Designing a minibinder against a nuclear transport factor 2 family protein

How can a small helical protein cover a surface that mixes greasy side chains, charged groups and exposed backbone? Burying nonpolar surface is generally favorable, but polar groups that lose their water need new partners. This is the problem posed by the target, a nuclear transport factor 2 family protein from the TACK group of archaea.

Target sequence: MEQSIKSSSEPAMKYFDHWSKKEYQASAKYLAENLSFKGPIDTFNNSKDYLQAISRLAPIVVEVRKKKTFVDENDACFVYDLVTSTSAGTVPCAEWIHSEQGKVKSIQVFFDARPFAAMFAHK

Starting 90-residue binder: SEELKDEIYDLREEAREAHERKFREGGKYVSNGIFSQALLLLAIAHELNENDEAKLEKIKGLAKRLVAAVEAGDEAEVNAIADEAVELIQ

Computed backbone of the complex, before any changes:
Amino acid sequence: MEQSIKSSSEPAMKYFDHWSKKEYQASAKYLAENLSFKGPIDTFNNSKDYLQAISRLAPIVVEVRKKKTFVDENDACFVYDLVTSTSAGTVPCAEWIHSEQGKVKSIQVFFDARPFAAMFAHK
Amino acid sequence: SEELKDEIYDLREEAREAHERKFREGGKYVSNGIFSQALLLLAIAHELNENDEAKLEKIKGLAKRLVAAVEAGDEAEVNAIADEAVELIQ
């Protein structure tokens, strides 16, 4: 009992800290190979494709501005602003991370995708 | 030029339409995550280089390749296109 809370949520905390600093290789060891990622734009069903996607976007990420973190036994929710150098600007995000057996097993991120949809519109 | 920018928009739309059609048809297609990532990177590259004709010509070439890769269900080529687009947003 006394060990479950620390070990259950630690992978999420470690993953998010590395990810927010653009340390993608270091973040990878906390992800289950069969990670489920869901976002408003993309879904991925393994950590390899997910890590490739987030590393490709690194050049337009100015800052991950942390605001608030909620943690319980197997779940963490990170509230933050994603500051970008694109016309989408600063994007408020909430990210729910679920861990199992010492690994991040699923990630779901919530944000308003409409600024990104405008990038696809013909002017 | 305005014409070049319009051509790129048209090609990006063509790629999206082809992907939706290939997904509906079943069979060999590029996974939604891989396609969505490549299209997003191309859109960002287009936006950031709107005043650079040489880079816009490169983006047009990538968009044409993306249409062809989607039609062929060629995920490796879509990933290569994504990597080249990243070079244009740095």

All structures and binding outcomes here are computed, not measured. Each step makes substitutions in the current lead, the best binder so far, and is judged against it.

1. Leucine 48, in the binder's second helix, only grazes the target's Ile60 and Ser85. Is predicted binding better or worse with leucine 48 to lysine? Result: Better, and this becomes the current lead. Lys48 hydrogen-bonds to Ser85, including its backbone, and the binder's Gln37 gains packing on the target's Arg56. A long, flexible side chain may suit this loop edge better than branched leucine.

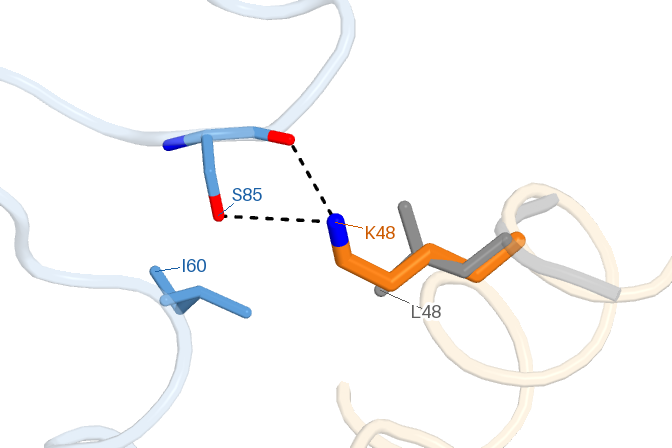
Leucine 48 to lysine beside target Ile60 and Ser85, with the old side chain gray, the new one orange and target residues blue. Throughout, dashed lines are the polar contacts of just the one model drawn; the text follows the consensus of the predictions, so the two can differ.

2. Asparagine 79, in the fourth helix, hydrogen-bonds to the target's Arg56 through both side chain and backbone. Does asparagine 79 to aspartate weaken predicted binding? Result: Yes, it does. Asp79 forms a salt bridge with Arg56, but binder Gly33 loses its backbone bond to target Thr43, and binder Gln37 its packing on Arg56. The binder's Asp83 already pairs with this arginine, so another acid may crowd in too much negative charge.

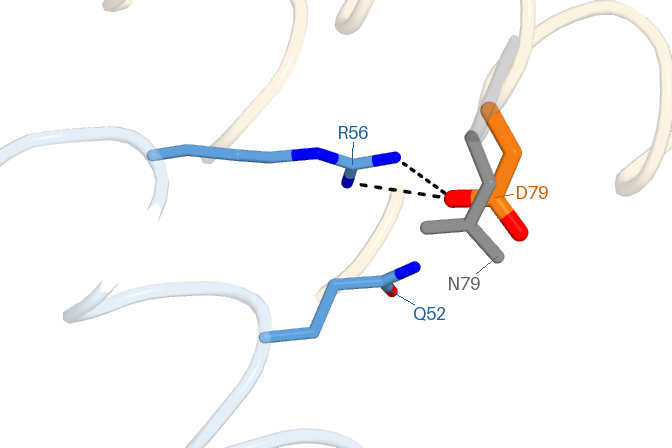
Asparagine 79 to aspartate, with target Gln52 and Arg56.

3. In the second helix, glutamine 37 packs against and hydrogen-bonds to the target's Ala53 and Arg56, while leucine 40 rests on its Phe120. With glutamine 37 to methionine and leucine 40 to valine, is the binder expected to hold on as well as before? Result: No, less well. Met37 lies against Ala53 and Leu57 without the hydrogen bonds, and Val40 still meets Phe120. The lost polar bonds or the smaller valine could be responsible.

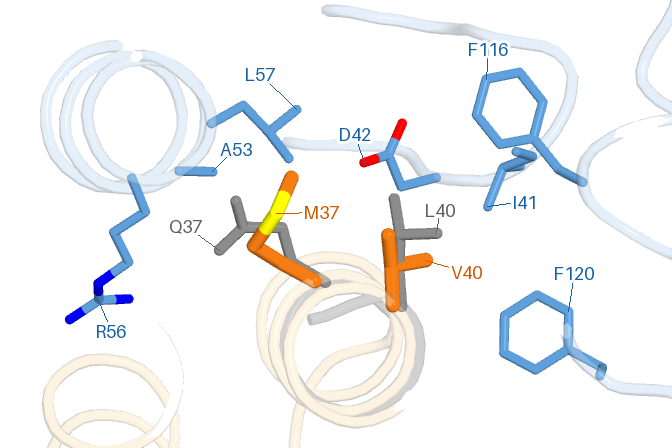
Glutamine 37 to methionine and leucine 40 to valine, with target residues including Ala53, Arg56, Leu57 and Phe120.

4. Aspartate 10, in the first helix, hydrogen-bonds to the target's His122. Is modelled binding better or worse with aspartate 10 to glutamate? Result: Neither; it is about the same, and Asp10 stays. Glu10 makes no lasting target contact, suggesting that this bond contributes little.

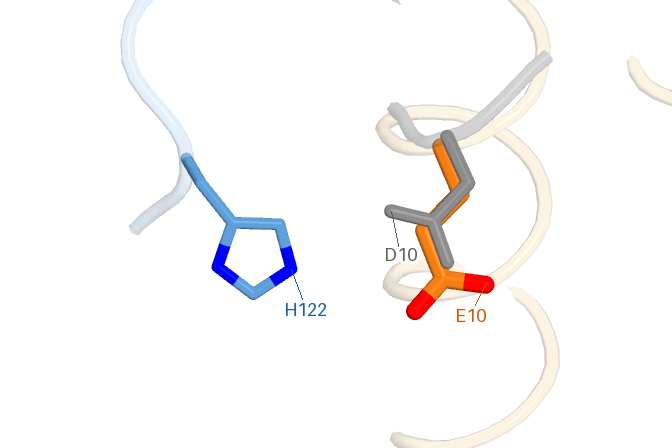
Aspartate 10 to glutamate, with target His122.

5. Lysine 48 bonds to the target's Ser85, and valine 86, in the fourth helix, sits against its Arg56. Do lysine 48 to glutamine and valine 86 to tryptophan make a weaker predicted binder? Result: Yes, far weaker. Gln48 loses Ser85 and only brushes the target's Ile60. Trp86 contacts Arg56 and Pro59 and bonds to the Arg56 backbone, but binder Ala82 loses its packing on Arg56. The large ring may disturb the fit, though either substitution could contribute.

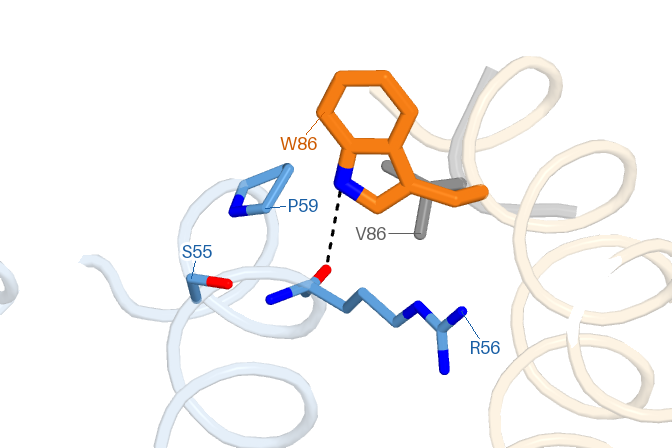
Valine 86 to tryptophan, with target Ser55, Arg56 and Pro59.

6. The current lead still has valine 86 against the target's Arg56. With valine 86 to phenylalanine alone, is the binder predicted to hold on as well? Result: No, less well. Phe86 touches Arg56 and Pro59, and binder Ile89 also reaches Pro59. The added contacts do not explain the decline, but both aromatic variants are consistent with a spot that prefers a compact side chain.

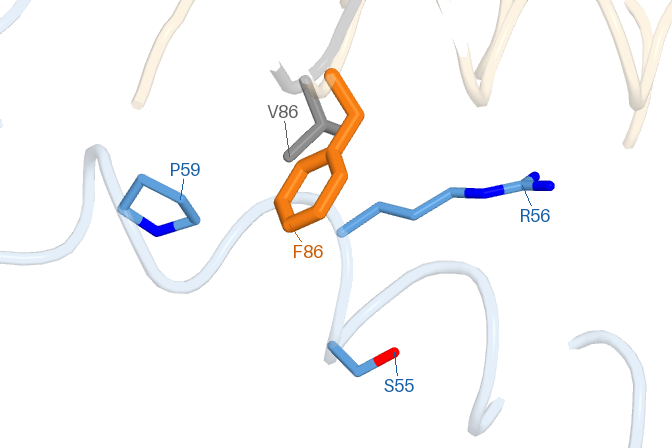
Valine 86 to phenylalanine, with target Ser55, Arg56 and Pro59.

7. Glutamine 90, at the binder's C-terminus, leans on the target's Pro59. Is computed binding better or worse with glutamine 90 to leucine? Result: Neither, so Gln90 remains. Leu90 also rests on Pro59, and binder Asn32 gains a bond to the target's Thr43 backbone. A chain end is probably too mobile to profit from a greasier residue.

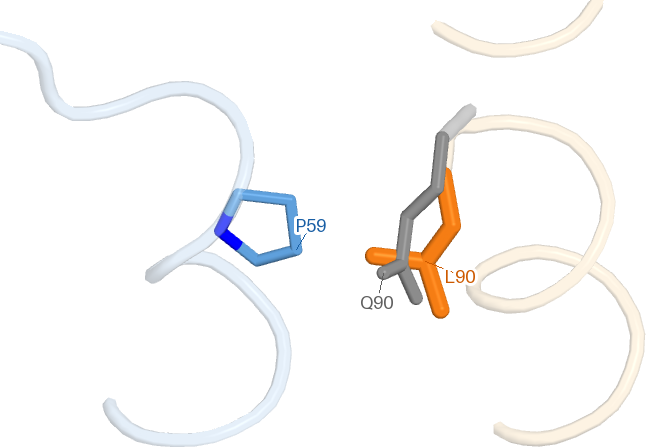
Glutamine 90 to leucine, with target Pro59.

8. Asparagine 79 retains its hydrogen bonds to the target's Arg56. Does asparagine 79 to glutamate weaken predicted binding? Result: Yes. Glu79 makes a salt bridge to Arg56 but gives up the backbone bond. Both acids fare worse despite pairing with the arginine, which suggests that a neutral amide fits better near the binder's Asp83.

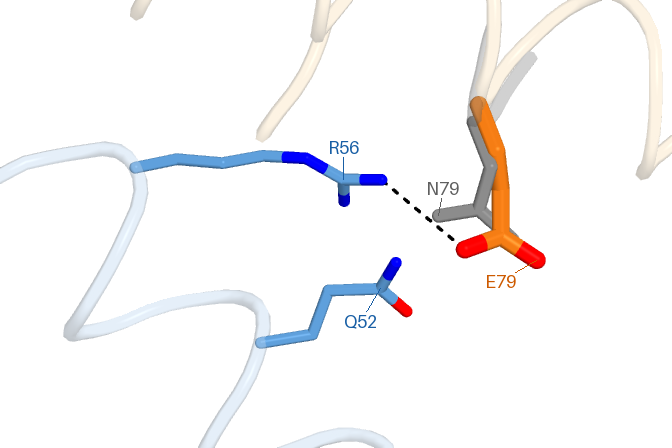
Asparagine 79 to glutamate, with target Gln52 and Arg56.

9. Arginine 16, in the first helix, has no stable target contact, while glutamine 37 engages the target's Ala53 and Arg56. With arginine 16 to methionine and glutamine 37 to asparagine, is the binder expected to hold on as well? Result: Yes, and even better; both substitutions enter the current lead. Met16 lightly touches the target's Phe120, and Asn37 keeps the hydrogen bonds to Arg56 and the Ala53 backbone. Binder Asn32 now bonds to target Thr43, and binder Leu41 meets target Leu57. The shorter amide may let the helix settle closer, or methionine may suit the aromatic neighbor; their effects cannot be separated.

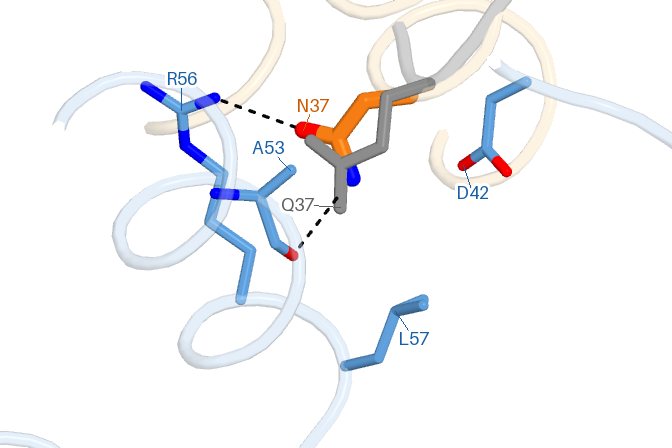
Glutamine 37 to asparagine, with target Asp42, Ala53, Arg56 and Leu57.

10. Aspartate 6, in the first helix, just reaches the target's His122. Is predicted binding better or worse with aspartate 6 to histidine? Result: Neither, and Asp6 is kept. His6 finds no steady partner, so this position appears peripheral.

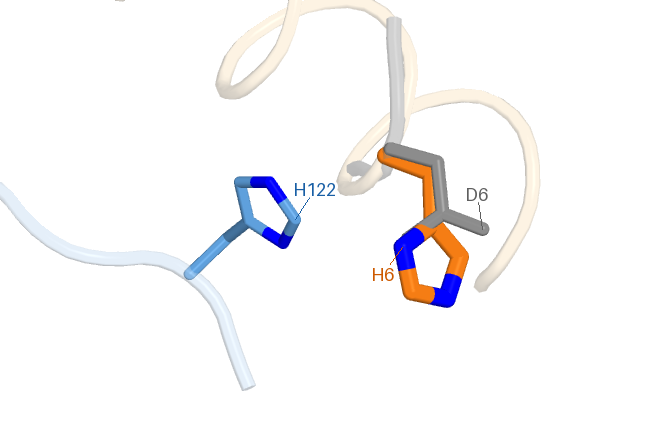
Aspartate 6 to histidine, with target His122.

11. Lysine 48 now bonds to the backbone of the target's Ser85. Does lysine 48 to methionine make a weaker modelled binder? Result: No, it is about the same, and Lys48 stays. Met48 has no persistent target contact; binder Glu47 loses packing on target Ser87, while binder Ile89 gains it on target Pro59. The lysine's bond thus seems dispensable, and its advantage over leucine may lie in the unbranched shape it shares with methionine.

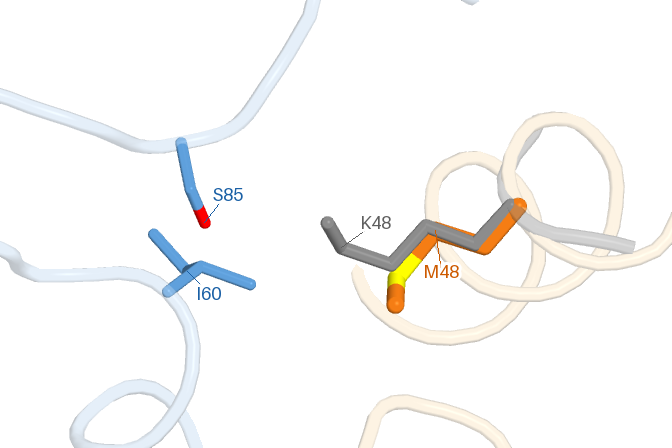
Lysine 48 to methionine, with target Ile60 and Ser85.

12. Isoleucine 34, in the second helix, lies against the target's Asp49. With isoleucine 34 to glutamate, is the binder predicted to hold on as well? Result: No, less well. Glu34 puts a negative charge close to Asp49, probably trading packing for repulsion.

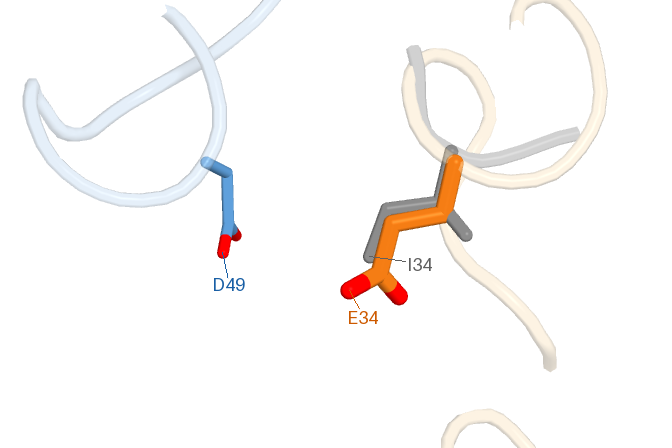
Isoleucine 34 to glutamate, with target Asp49.

13. Glycine 33, in the same helix, makes a backbone-to-backbone hydrogen bond with the target's Thr43. Is computed binding better or worse with glycine 33 to histidine? Result: Far worse. His33 presses on the target's Phe44 and Asp49, and the Thr43 bond disappears. Binder Asn32 also loses Thr43, and binder Tyr9 loses target Ala121, although binder Ser36 gains a bond to target Asp42. The ring likely blocks the close approach that glycine allows.

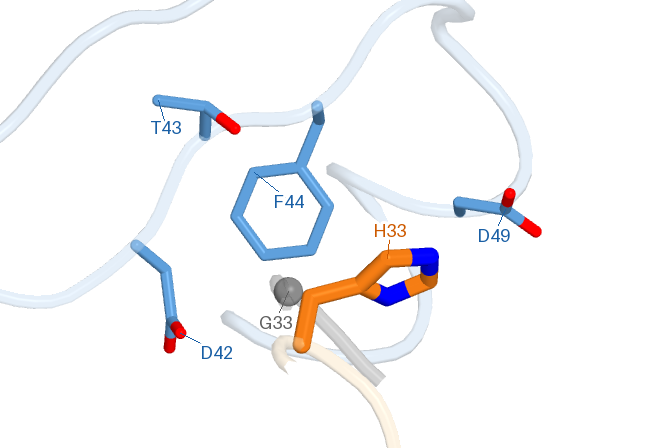
Glycine 33 to histidine, with target Asp42, Thr43, Phe44 and Asp49.

14. Glutamate 13, in the first helix, skims the target's His122. Does glutamate 13 to glycine weaken predicted binding? Result: No, it is essentially unchanged, and Glu13 remains. Gly13 has no regular target contact, so the glutamate probably adds little at the interface.

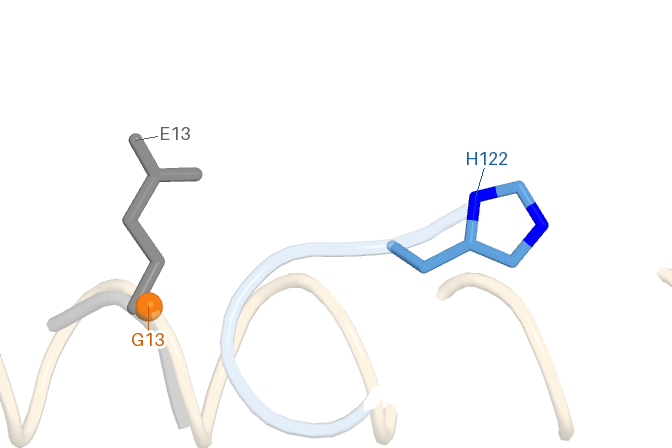
Glutamate 13 to glycine, with target His122.

15. Aspartate 83, in the fourth helix, forms a salt bridge with the target's Arg56. With aspartate 83 to tyrosine, is the binder expected to hold on as well? Result: No, less well. Tyr83 hardly reaches Arg56, and binder Asn79 loses its backbone bond to the arginine while gaining packing on it. The salt bridge likely positions Arg56 for its other partners.

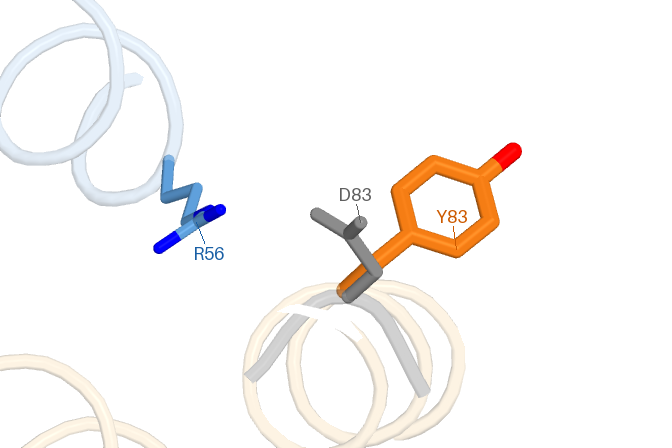
Aspartate 83 to tyrosine, with target Arg56.

16. Arginine 12, in the first helix, hydrogen-bonds to the backbone of the target's Met119. Is predicted binding better or worse with arginine 12 to methionine? Result: Better, and it becomes the current lead. Met12 packs against the target's Phe120, joined by binder Tyr9 and Met16, while binder Asp6 settles on target His122. Binder Leu40 leaves Phe120, and binder Glu47 loses packing on target Ser87. Enclosing the ring in nonpolar side chains apparently outweighs the lost contacts.

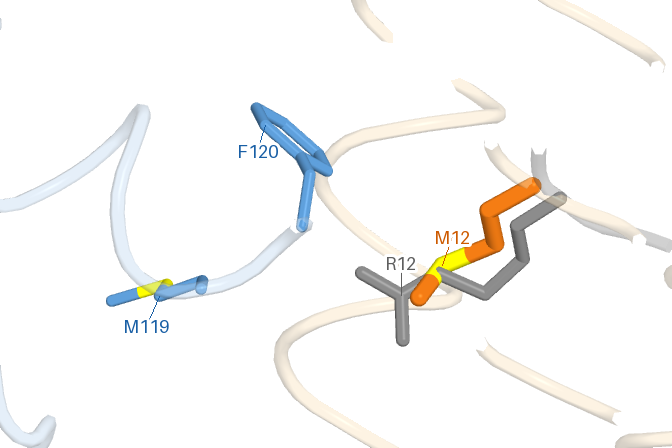
Arginine 12 to methionine, with target Met119 and Phe120.

The best design overall carries Met12, Met16, Asn37 and Lys48. It is predicted to bind far better than the starting binder, with a confidently modelled interface.

Final sequence: SEELKDEIYDLMEEAMEAHERKFREGGKYVSNGIFSNALLLLAIAHEKNENDEAKLEKIKGLAKRLVAAVEAGDEAEVNAIADEAVELIQ

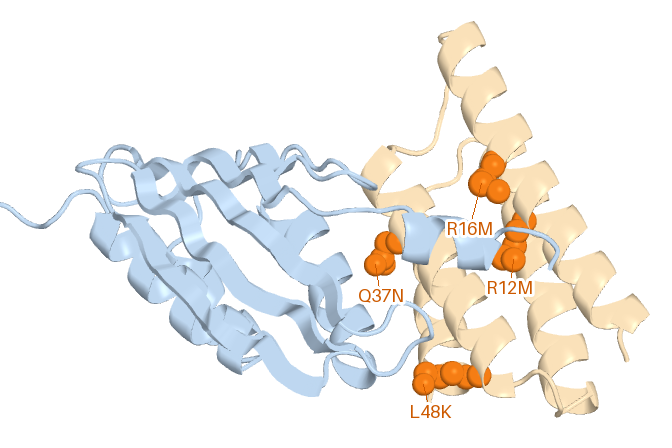
The final complex, with the target pale blue, the binder pale orange and side chains that differ from the start as orange spheres.

What does this target want from a binder? The predictions favor nonpolar cover for its Phe120, supplied by binder Tyr9, Met12, Met16, Leu39 and Ala43. Binder Leu40, Leu41 and Ile44 extend that packing over the target's Leu57 and Ile60, although most of these supporting residues are not tested individually.

Around the target's Arg56, the predictions favor an acid at binder position 83, neutral amides at 37 and 79, and compact valine at 86. At its Thr43 loop, they favor glycine at binder position 33, with Asn32 bonding alongside. Near its Ser85 and Ser87, binder Glu47 supplies hydrogen bonds, and position 48 accepts lysine or methionine. Binder positions 6, 10, 13 and 90 tolerate the substitutions tried.

The predictions argue against bulk at binder position 33, aromatic rings at 83 or 86, and acids at 34 or 79. A new contact, even a salt bridge, does not guarantee better predicted binding.